The surface covered by this minibinder belongs to a bacterial DUF695 domain-containing protein. It runs from a helix bearing several charged side chains, across a largely hydrophobic helix, to loops dotted with acidic residues. The 71-residue binder lay against it with two helices.

Target: MGILDRLFGKSEPKNPEDEYHITTTEESIKVEHPRRKTEEILWKDIEAIKLINTDEGPFAPDVWLALIGKNSGCLIPQGSKGFERVYDIVSKYENFNFENFIYSMSSTDNEEFLLWRKEE

Starting binder: MSEREIELLKLYNHFRVFVRLMNYLAKSGSITKEQKEDLIQQALNFIEEKAKELGFKESDYKEKLEEIAAQ

Here is the predicted structure of the unmutated complex.
Amino acid sequence: MGILDRLFGKSEPKNPEDEYHITTTEESIKVEHPRRKTEEILWKDIEAIKLINTDEGPFAPDVWLALIGKNSGCLIPQGSKGFERVYDIVSKYENFNFENFIYSMSSTDNEEFLLWRKEE
Amino acid sequence: MSEREIELLKLYNHFRVFVRLMNYLAKSGSITKEQKEDLIQQALNFIEEKAKELGFKESDYKEKLEEIAAQ
Repeated sequence: MGILDRLFGKSEPKNPEDEYHITTTEESIKVEHPRRKTEEILWKDIEAIKLINTDEGPFAPDVWLALIGKNSGCLIPQGSKGFERVYDIVSKYENFNFENFIYSMSSTDNEEFLLWRKEE
Repeated sequence: MSEREIELLKLYNHFRVFVRLMNYLAKSGSITKEQKEDLIQQALNFIEEKAKELGFKESDYKEKLEEIAAQ
């Protein structure tokens, strides 16, 4: 097995975000990775959603969708399989701030963008 | 590789994932084709502004950004 096969996989270039496994049900989101603690949050427990940019790119995940609850939470890297499905679901929440998502595209350093907050 | 070239690669990655998301939302029916095109253009504008701030000329990035947008 060659080094290139380990780095790029079999048919497509290997993407470190491919190691994330995101499962959604009617009740919850679960995020699994072989070297990170499994994260889970119920949809109803989400109190805030942020996009979090870190300065770790371009060769490591540097943009994260954060689903934030009081006692639970999930970090989902942009580019992972399932990111689009989670985004599609939460972007339909009332008062979701898509403009902040767009602003984040030009940020290349540590920065957080609030996308949604549960109403009091 | 220079610091600003690393920053440009980050912008390409952000745009690539954003376009993939917009294509997904259009395919799922959450946005129309026209909304997708408008959103991609908005993101492109911000990315180009940042590339110019980093000191790049339009010829340095335009072809690559257009390639990503068409994925």

All structures and outcomes here were computed, so they are plausible predictions that no measurement has confirmed. Each candidate was made from, and compared with, the best design so far, called the template.

## Candidate 1: Leu39Phe

Leu39, on the binder's second helix, rested against target Phe98. Swapping it for phenylalanine improved predicted binding, and the swap was kept. The ring only grazed target Ile102, so the contacts did not explain the gain.

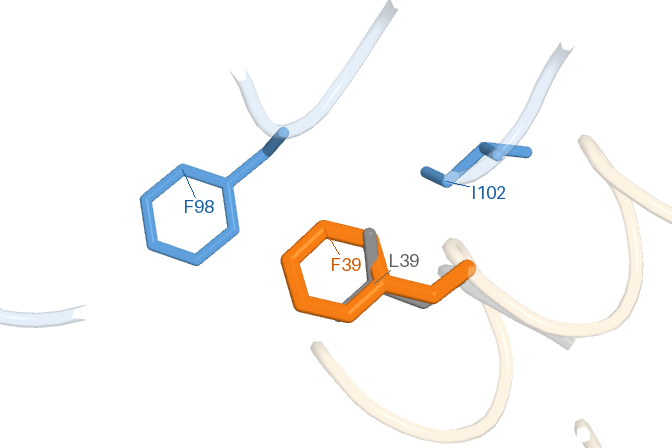
Leu39Phe, with the old side chain gray, the new one orange, and target Phe98 and Ile102 blue. Only one of the repeated predictions is pictured each time, with dashes for its possible hydrogen bonds; a bond that most other predictions lack is treated as absent in the text.

## Candidate 2: Leu21Gly

On the binder's first helix, Leu21 nestled among target Glu84, Tyr87 and Phe101. The calculation disfavored glycine here. Only a faint contact with Glu84 remained at this position, and glycine probably left a hollow while also loosening the helix.

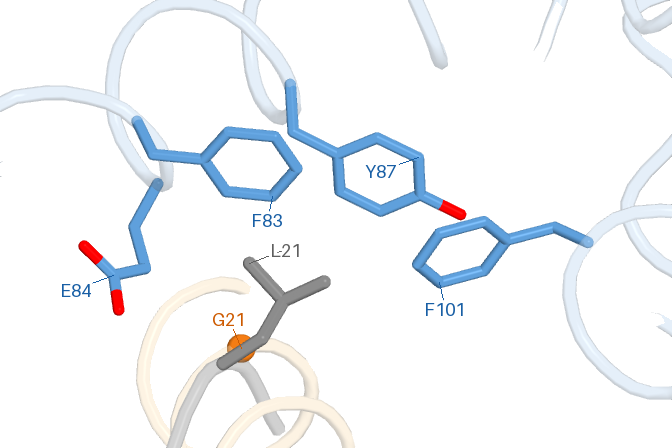
Leu21Gly beside target Glu84, Tyr87 and Phe101.

## Candidate 3: Leu21Arg

The same leucine, next to those two aromatic rings, became arginine. Predicted binding was greatly reduced. Arginine hydrogen-bonded to target Gln78, Ser104 and the Phe101 backbone, but the binder shifted and lost its hydrogen bonds to target Thr108. A long, charged side chain apparently could not settle where leucine had.

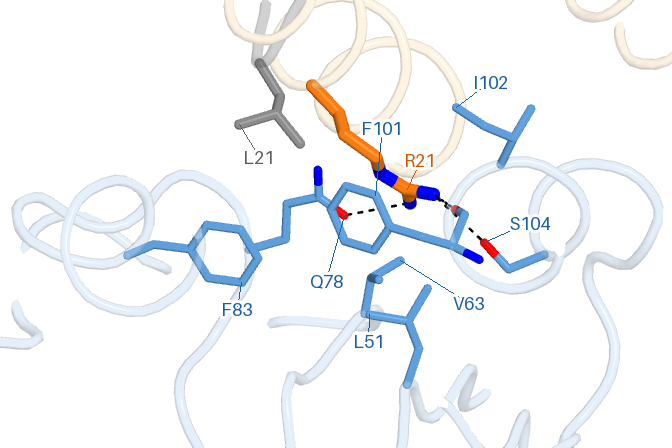
Leu21Arg with target Gln78, Phe101 and Ser104.

## Candidate 4: Asn13Glu

Binder Asn13, on the first helix, hydrogen-bonded to the backbone of target Pro58. With glutamate, predicted binding was essentially unchanged, and the template stood. The new residue found no lasting partner, suggesting that the bond was dispensable.

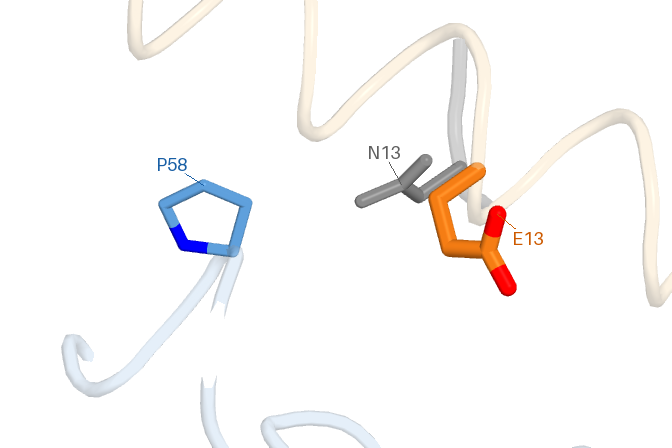
Asn13Glu near target Pro58.

## Candidate 5: Ile47Thr

Threonine replaced the second helix's Ile47, which leaned on target Met105. This reduced predicted binding. Threonine scarcely reached Met105, and binder Lys10 and His14 each lost a hydrogen bond to the target backbone. The smaller, more polar residue probably supported this region less well.

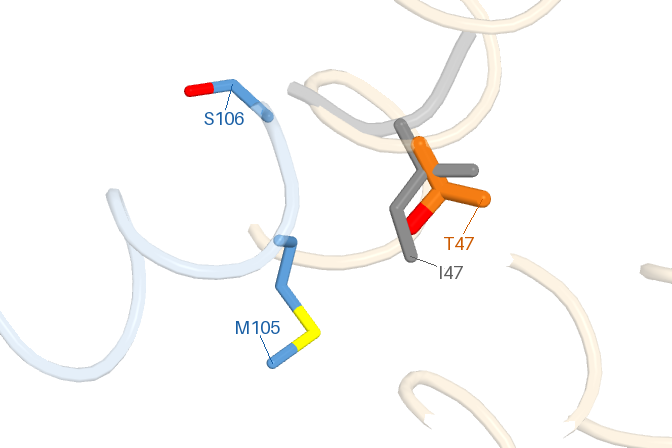
Ile47Thr beside target Met105 and Ser106.

## Candidate 6: Leu21Phe

Phenylalanine took the place of binder Leu21 among target Glu84, Tyr87 and Phe101. The calculation strongly disfavored it. The ring kept those neighbors, but binder Tyr24, Leu25 and Ser28 lost contacts with target Arg85, Tyr87 and Asp88, respectively. Its bulk may have pried that stretch of helix away.

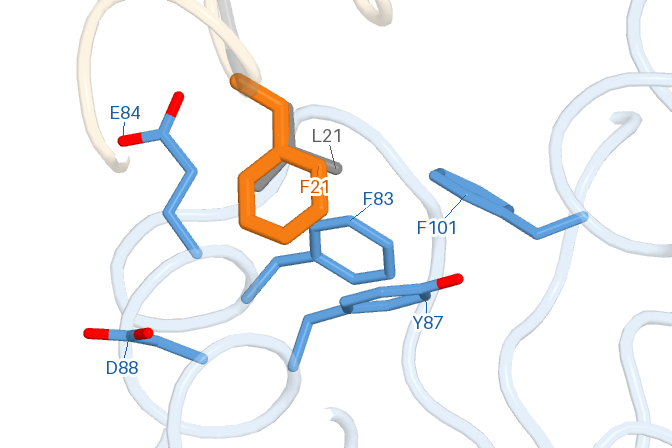
Leu21Phe with target Glu84, Tyr87, Asp88 and Phe101.

## Candidate 7: Phe46Trp

Phe46, on the binder's second helix, touched target Ile102 and Tyr103. Tryptophan there was favored by the calculation and joined the template. It contacted only Tyr103, where its broader ring may have made a better aromatic partner.

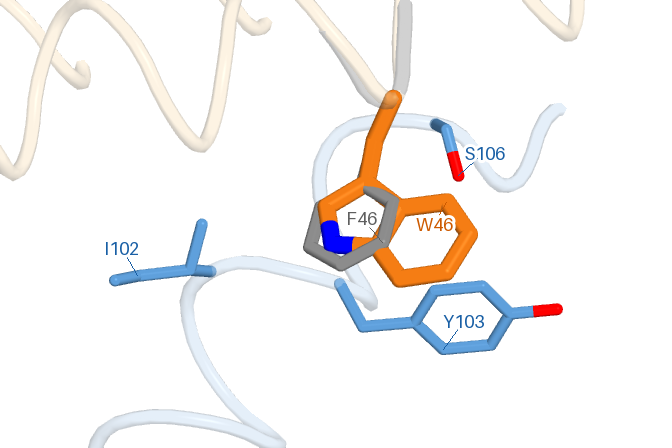
Phe46Trp near target Ile102, Tyr103 and Ser106.

## Candidate 8: Ser30Asp

In the loop between the binder's helices, Ser30 hydrogen-bonded to target Asp88 and Lys92. Swapping in aspartate sharply reduced predicted binding. The binder could no longer be placed reliably, perhaps because the new negative charge repelled Asp88.

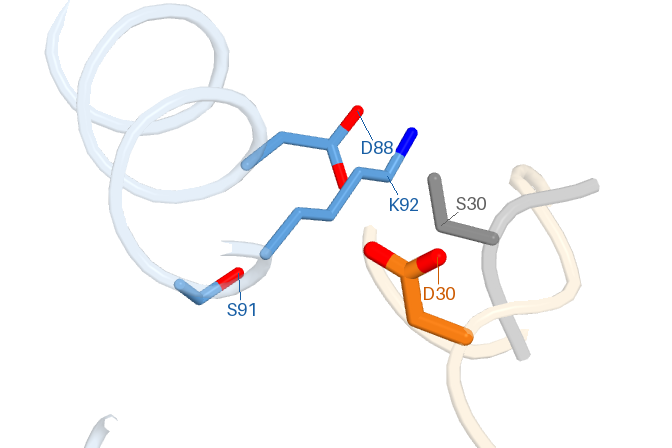
Ser30Asp with target Asp88, Ser91 and Lys92.

## Candidate 9: Asn13Ile

Isoleucine replaced binder Asn13, the partner of the target's Pro58 backbone, and the calculation disfavored the swap. The new side chain touched target Phe8 and Pro58, while binder Lys10 lost contact with Pro58. Since glutamate had shed the same hydrogen bond harmlessly, this rearrangement seemed the likelier cause.

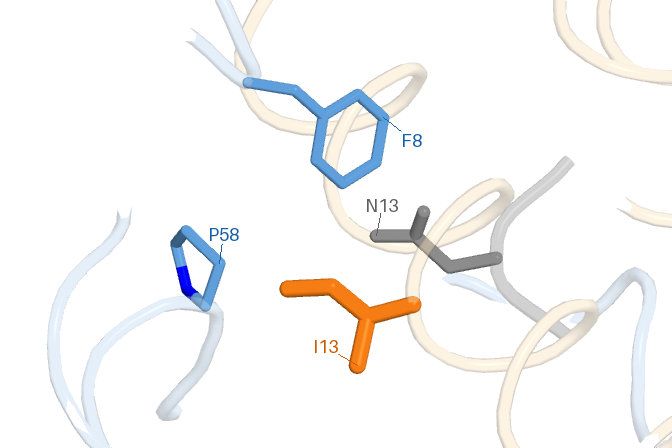
Asn13Ile with target Phe8 and Pro58.

## Candidate 10: Lys10Tyr

The first helix's Lys10 lay along target Gly57, Pro58 and Thr108, hydrogen-bonding to the Thr108 backbone. With tyrosine there, predicted binding was reduced. Tyrosine met target Asp55 and bonded to the Gly57 backbone, while binder Asn13 lost its bond to Pro58. Flexible, positive lysine probably bridged these acidic loops better.

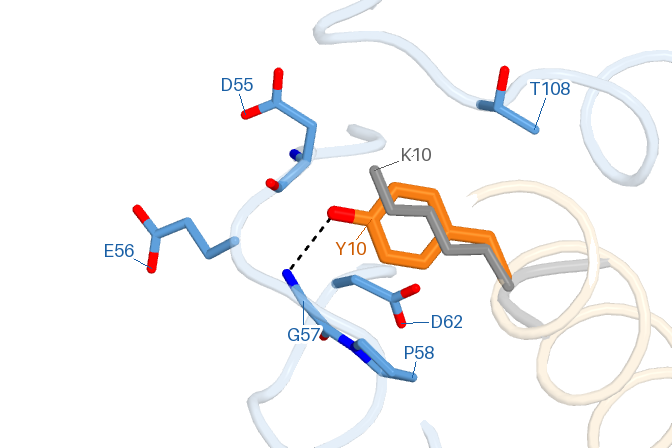
Lys10Tyr among target Asp55, Gly57, Pro58 and Thr108.

## Candidate 11: His14Lys and Trp46Leu

Binder His14 touched target Val63 and Met105 and hydrogen-bonded to Asp62 and the backbones of Met105 and Ser107. It became lysine, while binder Trp46, against target Tyr103, became leucine. The calculation disfavored the pair.

Lysine kept the nonpolar contacts but traded histidine's hydrogen bonds for a link to the target's Ser104 backbone. Leucine touched target Ile102 and Tyr103. Either the lost polar network or the lost aromatic surface could have been responsible.

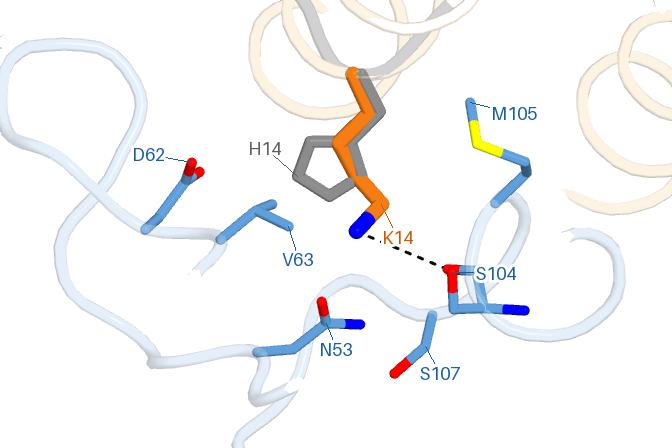
His14Lys with target Asp62, Val63, Ser104, Met105 and Ser107.

## Candidate 12: Leu21Lys

Binder Leu21, seated against target Glu84, Tyr87 and Phe101, was swapped for lysine. Predicted binding was greatly reduced, and no dependable arrangement of the complex emerged. Burying a charge beside the rings probably cost more than nearby Glu84 could repay.

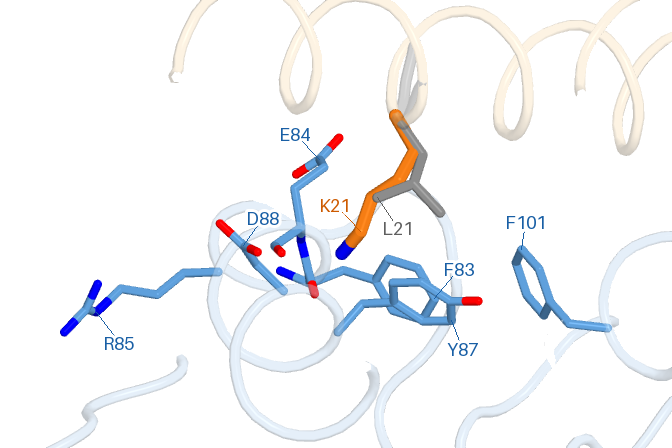
Leu21Lys laid onto the template's pose, near target Glu84, Tyr87 and Phe101.

## Candidate 13: Ile6Arg and Val17Asn

On the binder's first helix, Ile6 brushed target Gly57 and Pro58, and Val17 touched target Gln78. They became arginine and asparagine, respectively. Predicted binding improved, and both swaps were carried forward.

Arg6 settled against Pro58 and Asn17 stayed with Gln78. Binder His14 also drew against target Asp62, and binder Arg20 gained a hydrogen bond to the target's Ser80 backbone. Polar side chains may have suited these loops, though neither swap could be credited alone.

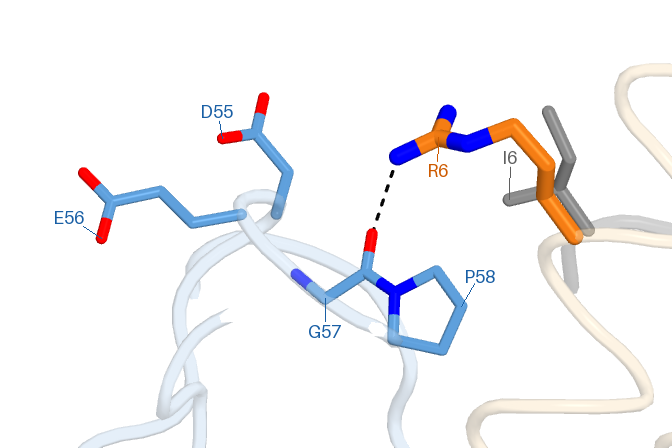
Ile6Arg beside target Asp55, Glu56, Gly57 and Pro58.

## Candidate 14: Ser30Ala

Alanine removed the hydroxyl through which binder Ser30 bonded to target Asp88 and Lys92. This was strongly disfavored by the calculation. Alanine hardly reached either partner, and since no charge had been added, the hydroxyl itself appeared to matter.

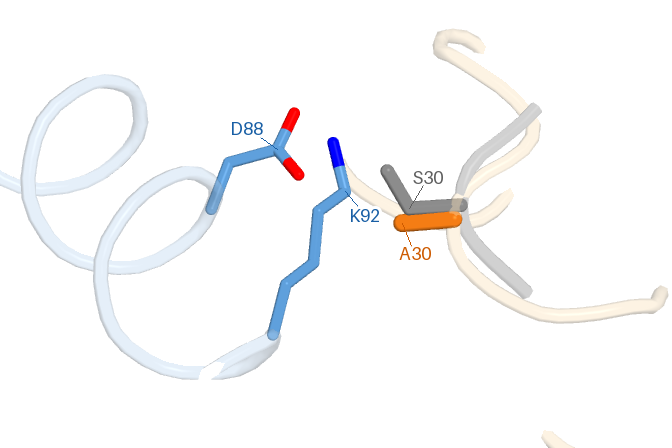
Ser30Ala near target Asp88 and Lys92.

## Candidate 15: Glu7Lys

Glu7, early in the binder's first helix, hydrogen-bonded to target Thr108. Reversing its charge with lysine improved predicted binding, giving a new template. Lys7 rested on Thr108 and formed a salt bridge with target Asp109. Binder Arg6 paired with target Asp55, and binder Lys10 moved its backbone bond from target Thr108 to Thr54. Better charge matching probably helped, even though binder Glu3 now sat near the like-charged Asp55.

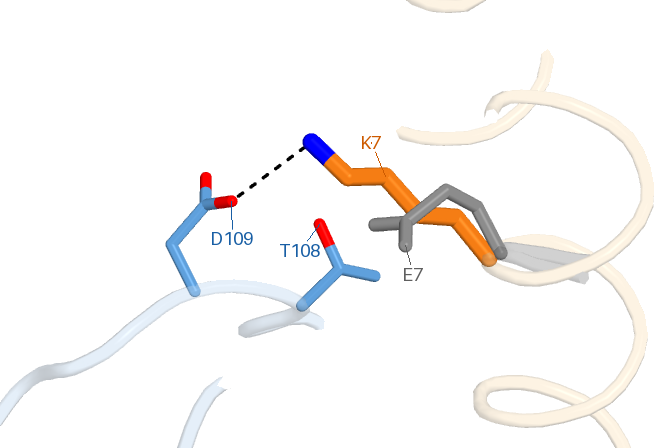
Glu7Lys with target Thr108 and Asp109.

## Candidate 16: Asn17Met

Methionine replaced binder Asn17 beside target Gln78. Predicted binding was about unchanged, so asparagine stayed. Methionine reached target Gly79 as well as Gln78, and the position seemed not to require a polar residue.

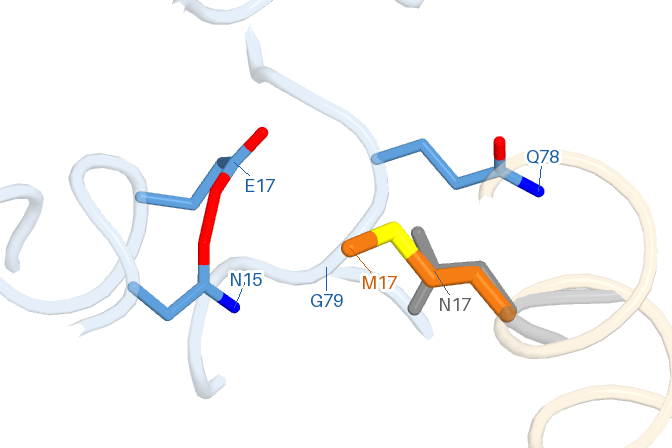
Asn17Met near target Gln78 and Gly79.

## The resulting design

The best design was candidate 15, which carried Ile6Arg, Glu7Lys, Val17Asn, Leu39Phe and Phe46Trp. Its predicted binding was greatly improved over the start, and its interface was modelled with confidence.

Final binder: MSERERKLLKLYNHFRNFVRLMNYLAKSGSITKEQKEDFIQQALNWIEEKAKELGFKESDYKEKLEEIAAQ

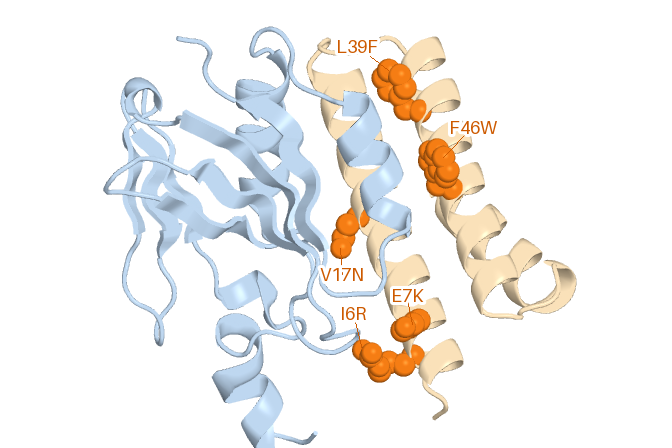
The whole final complex, with the target pale blue, the binder pale orange, and side chains that differ from the start as orange spheres.

So what did this target want? The predictions favored a closely fitted hydrophobic center: leucine at binder position 21 against target Tyr87 and Phe101, isoleucine at 47 against Met105, and large aromatics at 39 and 46 over target Phe98, Ile102 and Tyr103.

Around that center, they favored serine at binder position 30 for target Asp88 and Lys92, and positive side chains at 7 and 10, and perhaps 6, facing the acidic loops. Binder His14 was probably worth keeping for its hydrogen bonds, while position 17 was more forgiving.

The choices to avoid, by the same predictions, were glycine, an aromatic ring or a positive charge at binder position 21, loss of the hydroxyl at 30, threonine at 47, tyrosine at 10 and isoleucine at 13.